The target is a DUF190 domain-containing protein from Sciscionella: MERVRLTIYVSDRETWHGAPLYAEIVHRARRAGLAGATVQHGIEGFGTHRRVHTEHVFRLNDELPMVITIVDEAEPVSEFVRDLEELPLEGMMTLEHVELLEH

The starting antibody Fv, with its heavy chain (HC) and light chain (LC) each numbered sequentially: VH: EVQLVESGGGLVQPGGSLRLSCAASGFRFRFKSMHWVRQAPGKGLEWVASISDNGGSTSYADSVKGRFTISADTSKNTAYLQMNSLRAEDTAVYYCARSLLFIPSSSNRSLALQYWGQGTLVTVSS VL: DIQMTQSPSSLSASVGDRVTITCRASQSIDNYLAWYQQKPGKAPKLLIYSASRLASGVPSRFSGSRSGTDFTLTISSLQPEDFATYYCQQYYSGSTFGQGTKVEIK

Predicted structure:
């Protein structure tokens, strides 16, 4: 089965029913039985609003980029992307084909 | 709200032609693959045709080869089914269906169908 | 061409019963098997993909399994809303559906 890397970009300030959106995405990935999800805390970035999001900017904007990475078989990932459709994701999602290295 | 909407069904005489459309809306991704599945009245499901998102790979059921042509306009998230030389046994509700991903492969593999439209009825009768 | 033989063609069961539907492939299809539910007047809905993986939003009473070329859909405790016709689909090479199983609730 072909393997893919799904990368999801969200702000740490986006929410779903009162919880961080990135946490909801990870919860859904666990519930879907995906092999794993890694969340990275971005230091600086900008998105569709063209604002720079950084944890080093002292005061005006506390939004920080979060990056969620999932590597799994294409079919479970496709179903997971379908599950995410109801969420108010404004950031990019990207998909890459990968080769899993094994012995 | 994600939707697949079929159109173009209707009544046609044997030997006639009809063109079905399947428009996808509300999806985050441009269409990756589109499929046509039909169901004759009171009968089960029959796969008809599939097309990949770049139009480079098509496949057909033996029952429709040479008579039906699937095509796509990926800029419009729309697939088409051109049906020629229609026969009474082509009478069915035609569903379009979609999967978000496809597996690029030298094999003839497909994907499970995650999304389905409402169907459009094609009746072939004198 | 890969044939899918689905059985039974119909069954009647009571709420709470365990229901089992089978499909047999005419050749090896690996795990490329899906199950769909179709209610009257509606489009099919994906239940199971990759032989045993539950689609998003589908109740956990549905499960799928494989033994060689034999595939099974199980409803562990039938509910009134499970009255429907069920189809298997191989998607190993092209696509072929089983004939369907109509489940009637007594």
């Amino acid at each position: 089965m072909e393997r893919v890397r799904l990368t999801i970009y969200v702000s740490d300030r986006e929410t779903w029913h009162g919880a961080p959106l990135y946490a909801e995405i990870v919860h859904r990935a666990r519930r879907a039985g995906l092999a794993g999800a890694t969340v990275q805390h971005g230091i600086e970035g900008f998105g569709t609003h063209r604002r720079v999001h950084t944890e080093h900017v002292f005061r005006l904007n506390d939004e920080l980029p979060m990056v969620i990475t999932i590597v799994d078989e294409a079919e479970p990932v496709s179903e997971f992307v379908r599950d995410l459709e109801e969420l108010p994701l404004e950031g990019m999602m990207t998909l890459e084909h990968v080769e899993l290295l094994e012995h | 709200e994600v939707q697949l909407v079929e159109s173009g069904g209707g009544l046609v005489q044997p030997g006639g032609s009809l063109r079905l459309s399947c428009a996808a809306s509300g999806f985050r991704f441009r269409f990756k693959s589109m499929h046509w599945v039909r169901q004759a009245p009171g009968k089960g499901l029959e796969w008809v045709a599939s097309i990949s998102d770049n139009g480079g790979s098509t496949s057909y059921a033996d029952s429709v080869k040479g008579r039906f042509t699937i095509s796509a306009d990926t800029s419009k998230n729309t697939a088409y089914l051109q049906m020629n030389s229609l026969r009474a046994e082509d009478t069915a509700v035609y569903y379009c269906a979609r999967s978000l991903l496809f597996i690029p492969s030298s094999s003839n593999r497909s994907l499970a169908l995650q999304y389905w439209g409402q169907g459009t009825l094609v009746t072939v009768s004198s | 061409d890969i044939q899918m033989t689905q059985s039974p063609s119909s069954l009647s069961a009571s709420v709470g019963d365990r229901v089992t539907i089978t499909c047999r492939a005419s050749q090896s299809i690996d795990n490329y098997l899906a199950w769909y539910q179709q209610k009257p007047g509606k489009a099919p809905k994906l239940l199971i993909y990759s032989a045993s993986r539950l689609a998003s939003g589908v109740p956990s009473r549905f499960s799928g399994s494989r033994s060689g070329t034999d595939f099974t859909l199980t409803i562990s405790s039938l509910q009134p809303e499970d009255f429907a016709t069920y189809y298997c689909q191989q998607y190993y090479s092209g696509s072929t559906f089983g004939q369907g199983t109509k489940v009637e609730i007594k």

Every structure and every effect on binding described here comes from computation rather than measurement.

The first design makes the change HC L101Q in CDR-H3, and it is predicted to bind far worse than the start. The leucine rests against target helix residues A74 and S78, while its backbone hydrogen-bonds to S78. With glutamine, the antibody cannot be placed reliably on the target, so there are no new contacts to inspect. A polar amide may be a poor substitute for a hydrocarbon that is shielded from water.

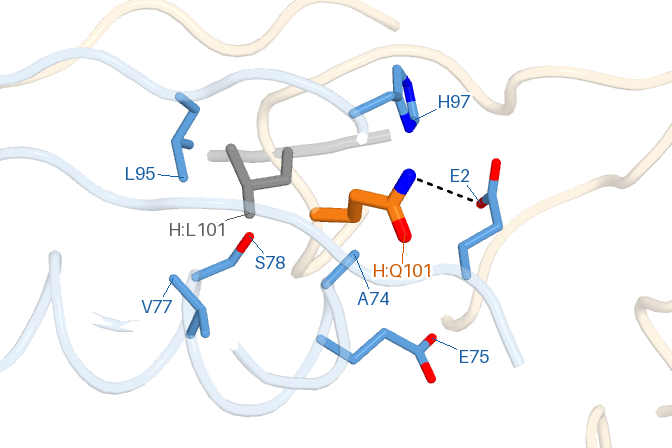
HC L101Q near target A74, V77, S78 and L95, with the old side chain gray, the new one orange and target residues blue. These views use one predicted model apiece and draw its polar contacts as dashes; a bond that most other predictions lack is treated as absent in the text.

With LC Y91R in CDR-L3, again made on the starting design, predicted affinity rises. The tyrosine touches and hydrogen-bonds to target E75, whereas arginine forms a salt bridge with it, probably a better match for the carboxylate. Elsewhere, LC S50 gains hydrogen bonding to E75 and HC I103 meets target A74, although HC R28, F29 and P104 lose some packing. This becomes the best design so far.

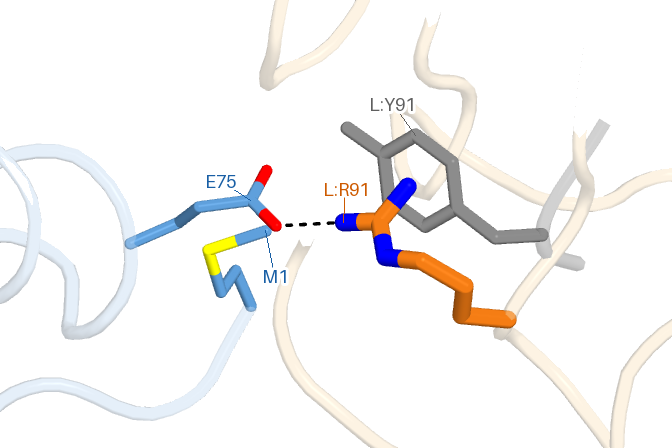
LC Y91R with target M1 and E75.

HC P104D + LC R53E, in CDR-H3 and CDR-L2, is predicted to bind worse than the best design so far. The proline only grazes target H97, but aspartate puts a negative charge near target E2. The arginine lies against target P76, while glutamate finds no lasting partner. Backbone hydrogen bonds from HC L101 to target S78 and from LC S50 to target E75 also disappear. Repulsion and lost contact could both contribute, and the paired changes leave their shares unknown.

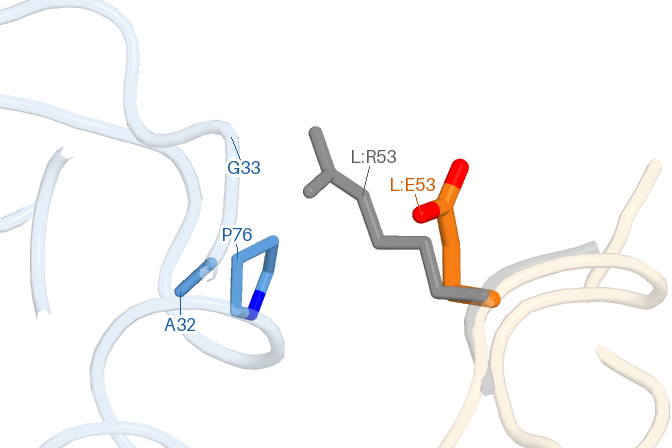
LC R53E with target A32, G33 and P76.

HC F102L in CDR-H3 leaves predicted binding about the same. Phenylalanine merely brushes target L95, and leucine makes no consistent contact. Although neighboring HC I103 loses its packing against target A74, position 102 seems to contribute little. The phenylalanine stays.

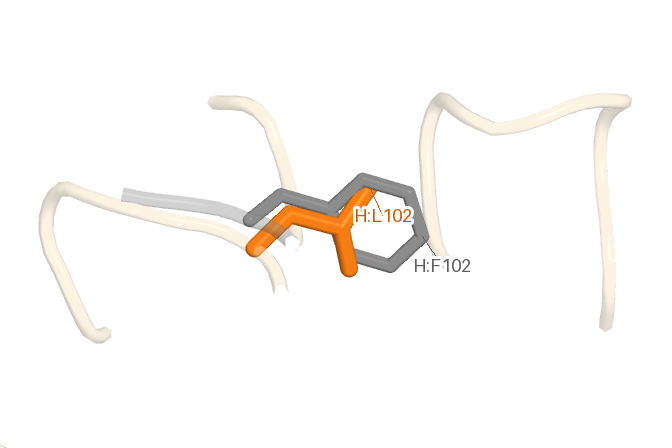
HC F102L, with no target residue near enough to be drawn.

For LC R91A, predicted binding is weaker. Alanine cannot reach target E75, so the salt bridge is lost, and the HC L101 backbone also gives up its hydrogen bond to target S78. Taken together, tyrosine, arginine and alanine suggest that this position benefits from both reach and positive charge. The arginine is retained.

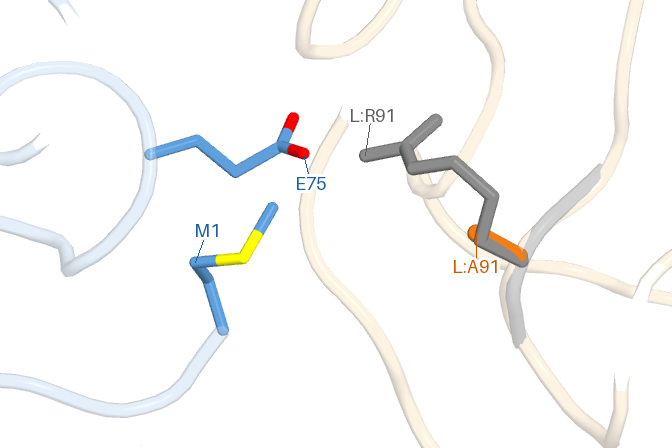
LC R91A with target M1 and E75.

Predicted affinity falls with HC Y115G, at the end of CDR-H3. The tyrosine leans on target R82 and hydrogen-bonds to target E85, about a helical turn away. Glycine has no side chain for either role and may also loosen the loop. New packing by HC R28 and F29 apparently fails to compensate, and the change is dropped.

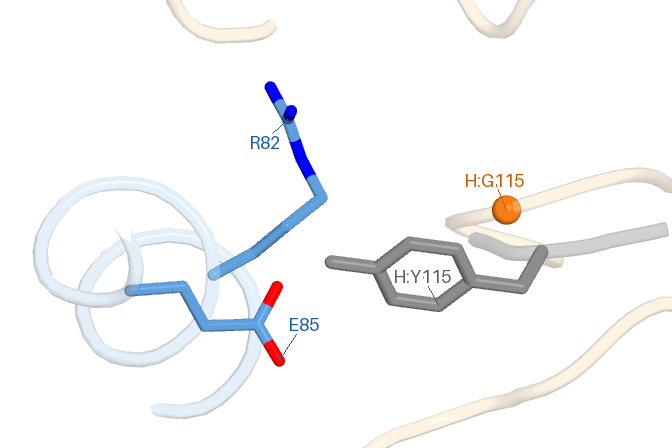
HC Y115G with target R82 and E85.

The design carrying LC A55R in CDR-L2 is predicted to bind better. Alanine scarcely reaches target E79 and R82, while arginine packs against both and forms a salt bridge with E79. HC Q114 also gains packing on E79. These gains seem to outweigh the nearby positive charge of R82, the loss of the LC S56 backbone hydrogen bond to E79, and the lost contact between HC I103 and target A74. The best design so far now carries LC A55R + Y91R.

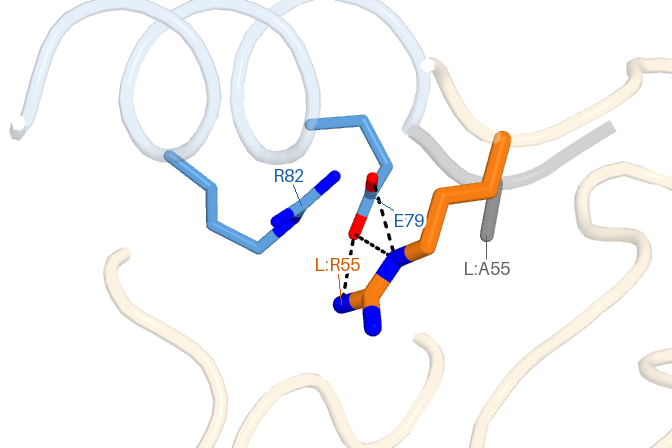
LC A55R with target E79 and R82.

On that background, LC R53L makes predicted binding weaker. Here the arginine both contacts target P76 and hydrogen-bonds to the backbone of target loop residue G33. Leucine preserves the proline contact but cannot donate that bond, and the HC L101 backbone bond to target S78 goes too. Like glutamate earlier, it lacks a side-chain donor, which may explain why arginine is preferred.

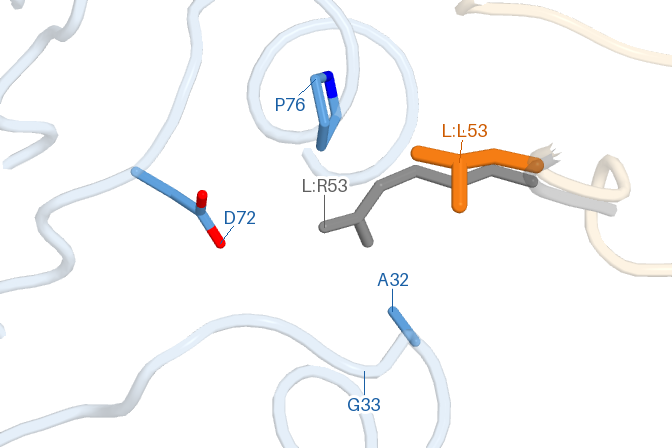
LC R53L with target A32, G33, D72 and P76.

Predicted affinity falls sharply with LC S50F in CDR-L2. Serine hydrogen-bonds to target E75 through both its backbone and its hydroxyl. Phenylalanine replaces those bonds with packing against target E73, E75 and P76, while LC D30 and N31 lose their hydrogen bonds to target M1 and E73, respectively. The ring probably crowds this acidic patch and covers carboxylates without offering them a polar partner, so touching more residues need not help.

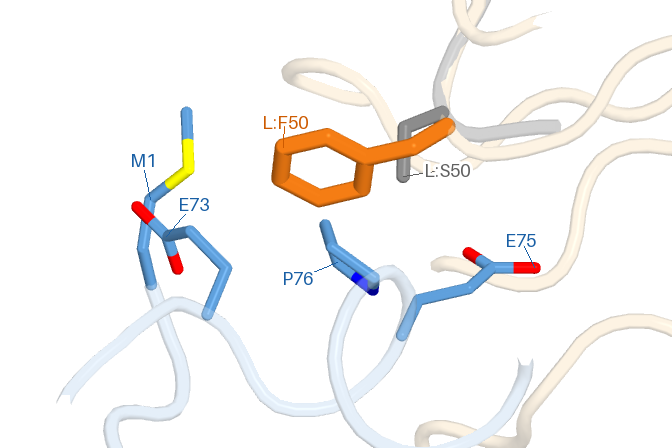
LC S50F with target M1, E73, E75 and P76.

HC A112R in CDR-H3 is predicted to bind far worse. The alanine sits against target E75 and hydrogen-bonds to it through the backbone. The arginine design yields no trustworthy model of the complex, so its contacts cannot explain the result. A positive charge might look attractive beside E75, but where the backbone approaches this closely there is probably little room for a long side chain.

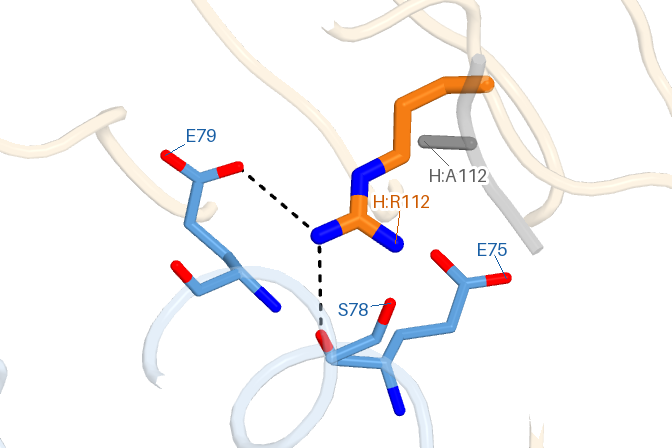
HC A112R with target E75, S78 and E79.

With LC S56R in CDR-L2, predicted affinity is essentially unchanged. Serine hydrogen-bonds to target D83 and, through its backbone, to target R82. Arginine trades these bonds for packing and a salt bridge with D83, but also approaches the positively charged target R28. The gains and costs plausibly cancel, and the change is not carried forward.

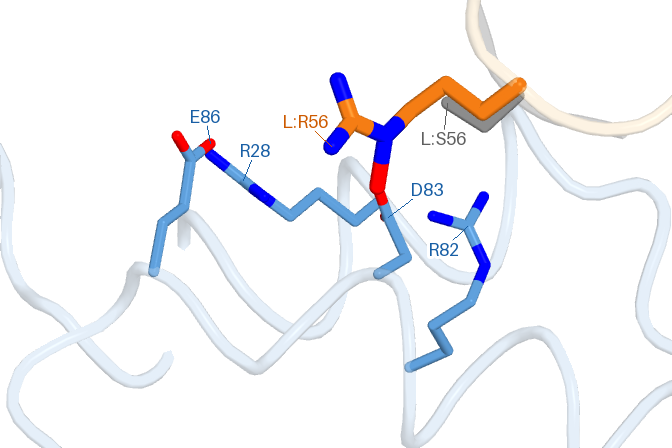
LC S56R with target R28, R82 and D83.

Predicted binding is much weaker after HC Q114L in CDR-H3. Glutamine fits against target S78 and E79, hydrogen-bonding to both side chains and to the S78 backbone. Leucine makes none of these bonds and contacts target R82 instead. Nearby packing rearranges, with HC L100 leaving target V81 and R82 for E75. The amide therefore appears to help hold the loop in position along the helix.

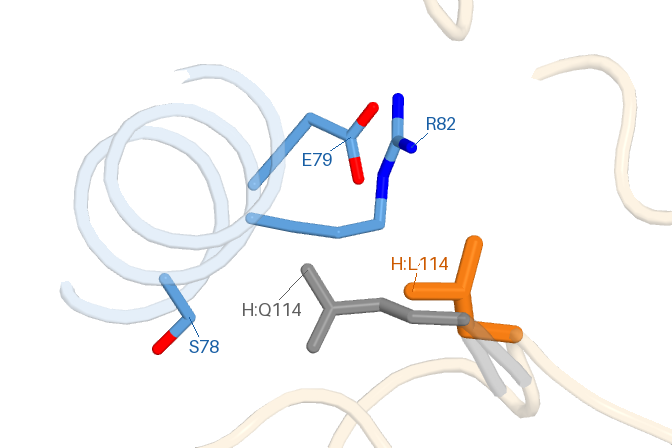
HC Q114L with target S78, E79 and R82.

HC L111Y, in the same loop, is predicted to bind worse. Both side chains contact target A74 and E75, and tyrosine adds a hydrogen bond to target E2. However, HC P104 loses packing on target H97, HC Q114 loses packing on target E79, and LC N31 no longer bonds to target E73. The larger ring may gain its local bond by disturbing the wider fit.

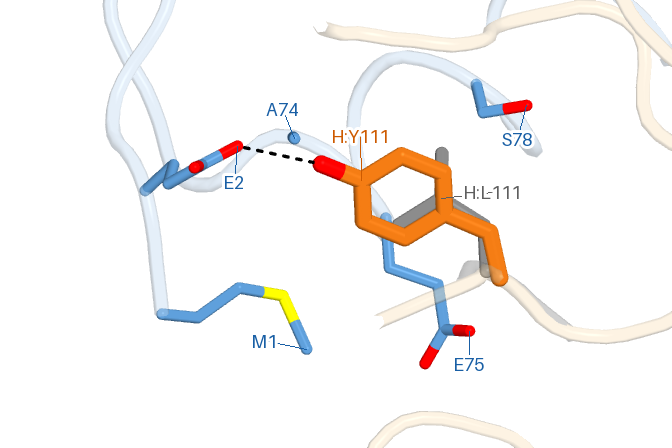
HC L111Y with target E2, A74 and E75.

With HC Q114W, predicted affinity falls steeply. No dependable binding arrangement emerges to compare with glutamine's hydrogen bonds to target S78 and E79. Tryptophan is probably too bulky, and, like leucine, it lacks the amide's ability to both donate and accept hydrogen bonds. Glutamine stays.

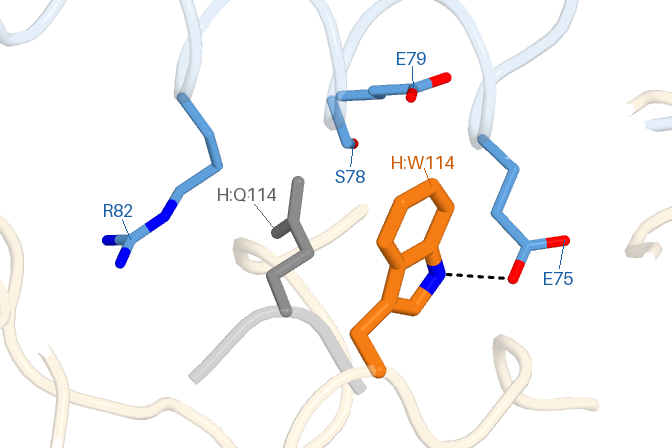
HC Q114W with target E75, S78, E79 and R82.

LC Y49F + S56Y pairs a framework change with one in CDR-L2, and predicted binding is stronger than for the best design so far. Phenylalanine at 49 keeps the tyrosine's packing against target E75, P76 and E79, suggesting that those contacts do not need the hydroxyl. Tyrosine at 56 gives up serine's bonds to target R82 and D83, and instead lies against target R31 and hydrogen-bonds to it. That new contact could explain the gain, but neither change is tested alone. Both are kept.

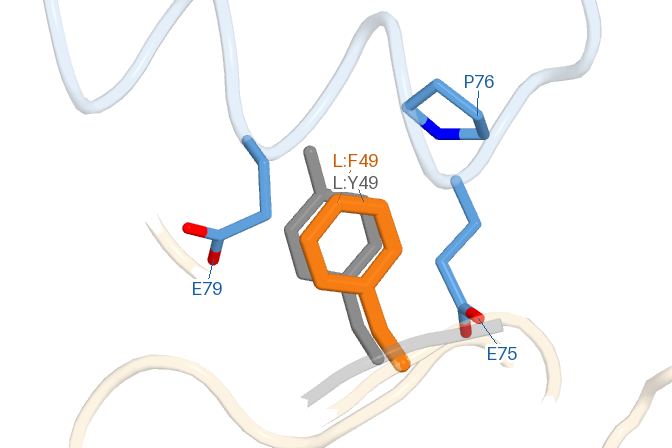
LC Y49F with target E75, P76 and E79.

The best design overall carries LC Y49F + A55R + S56Y + Y91R and is predicted to bind far better than the start, with a confidently modelled interface: VH: EVQLVESGGGLVQPGGSLRLSCAASGFRFRFKSMHWVRQAPGKGLEWVASISDNGGSTSYADSVKGRFTISADTSKNTAYLQMNSLRAEDTAVYYCARSLLFIPSSSNRSLALQYWGQGTLVTVSS VL: DIQMTQSPSSLSASVGDRVTITCRASQSIDNYLAWYQQKPGKAPKLLIFSASRLRYGVPSRFSGSRSGTDFTLTISSLQPEDFATYYCQQRYSGSTFGQGTKVEIK

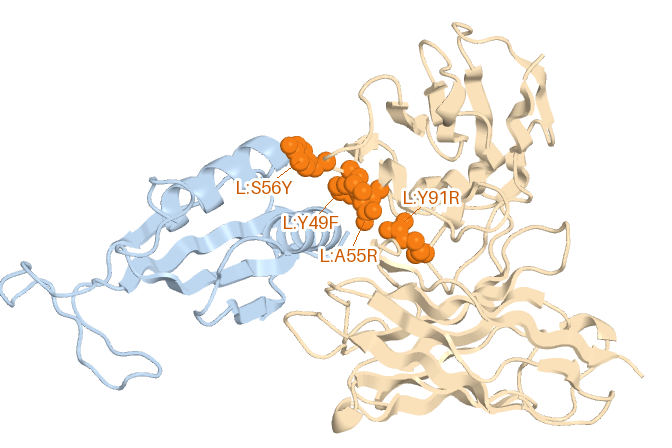
The whole final complex, with the target pale blue, the antibody pale orange and the side chains that differ from the start as orange spheres.

The predictions favor a binder that grips the target helix from A74 to E85 and answers its acidic residues with well-placed arginines: LC R91 for target E75 and LC R55 for target E79. Around these, they favor hydrogen bonding from a small serine at LC 50, a glutamine at HC 114 and an arginine at LC 53. Packing is best served, among the residues tried, by leucines at HC 101 and 111, a compact alanine at HC 112 and a tyrosine at HC 115 that also bonds to target E85. LC F49 and Y56 are favored as a pair, with the tyrosine extending the interface to target R31.

The predictions disfavor bulk at LC 50 and HC 111 or 112, hydrophobic replacements for LC R53 or HC Q114, a polar amide at HC 101, and trimming LC R91 or HC Y115. Added negative charge also looks unhelpful, though it is tested only as a paired change. Positive charge is expected to help where it has room to reach a carboxylate and adds more than it displaces.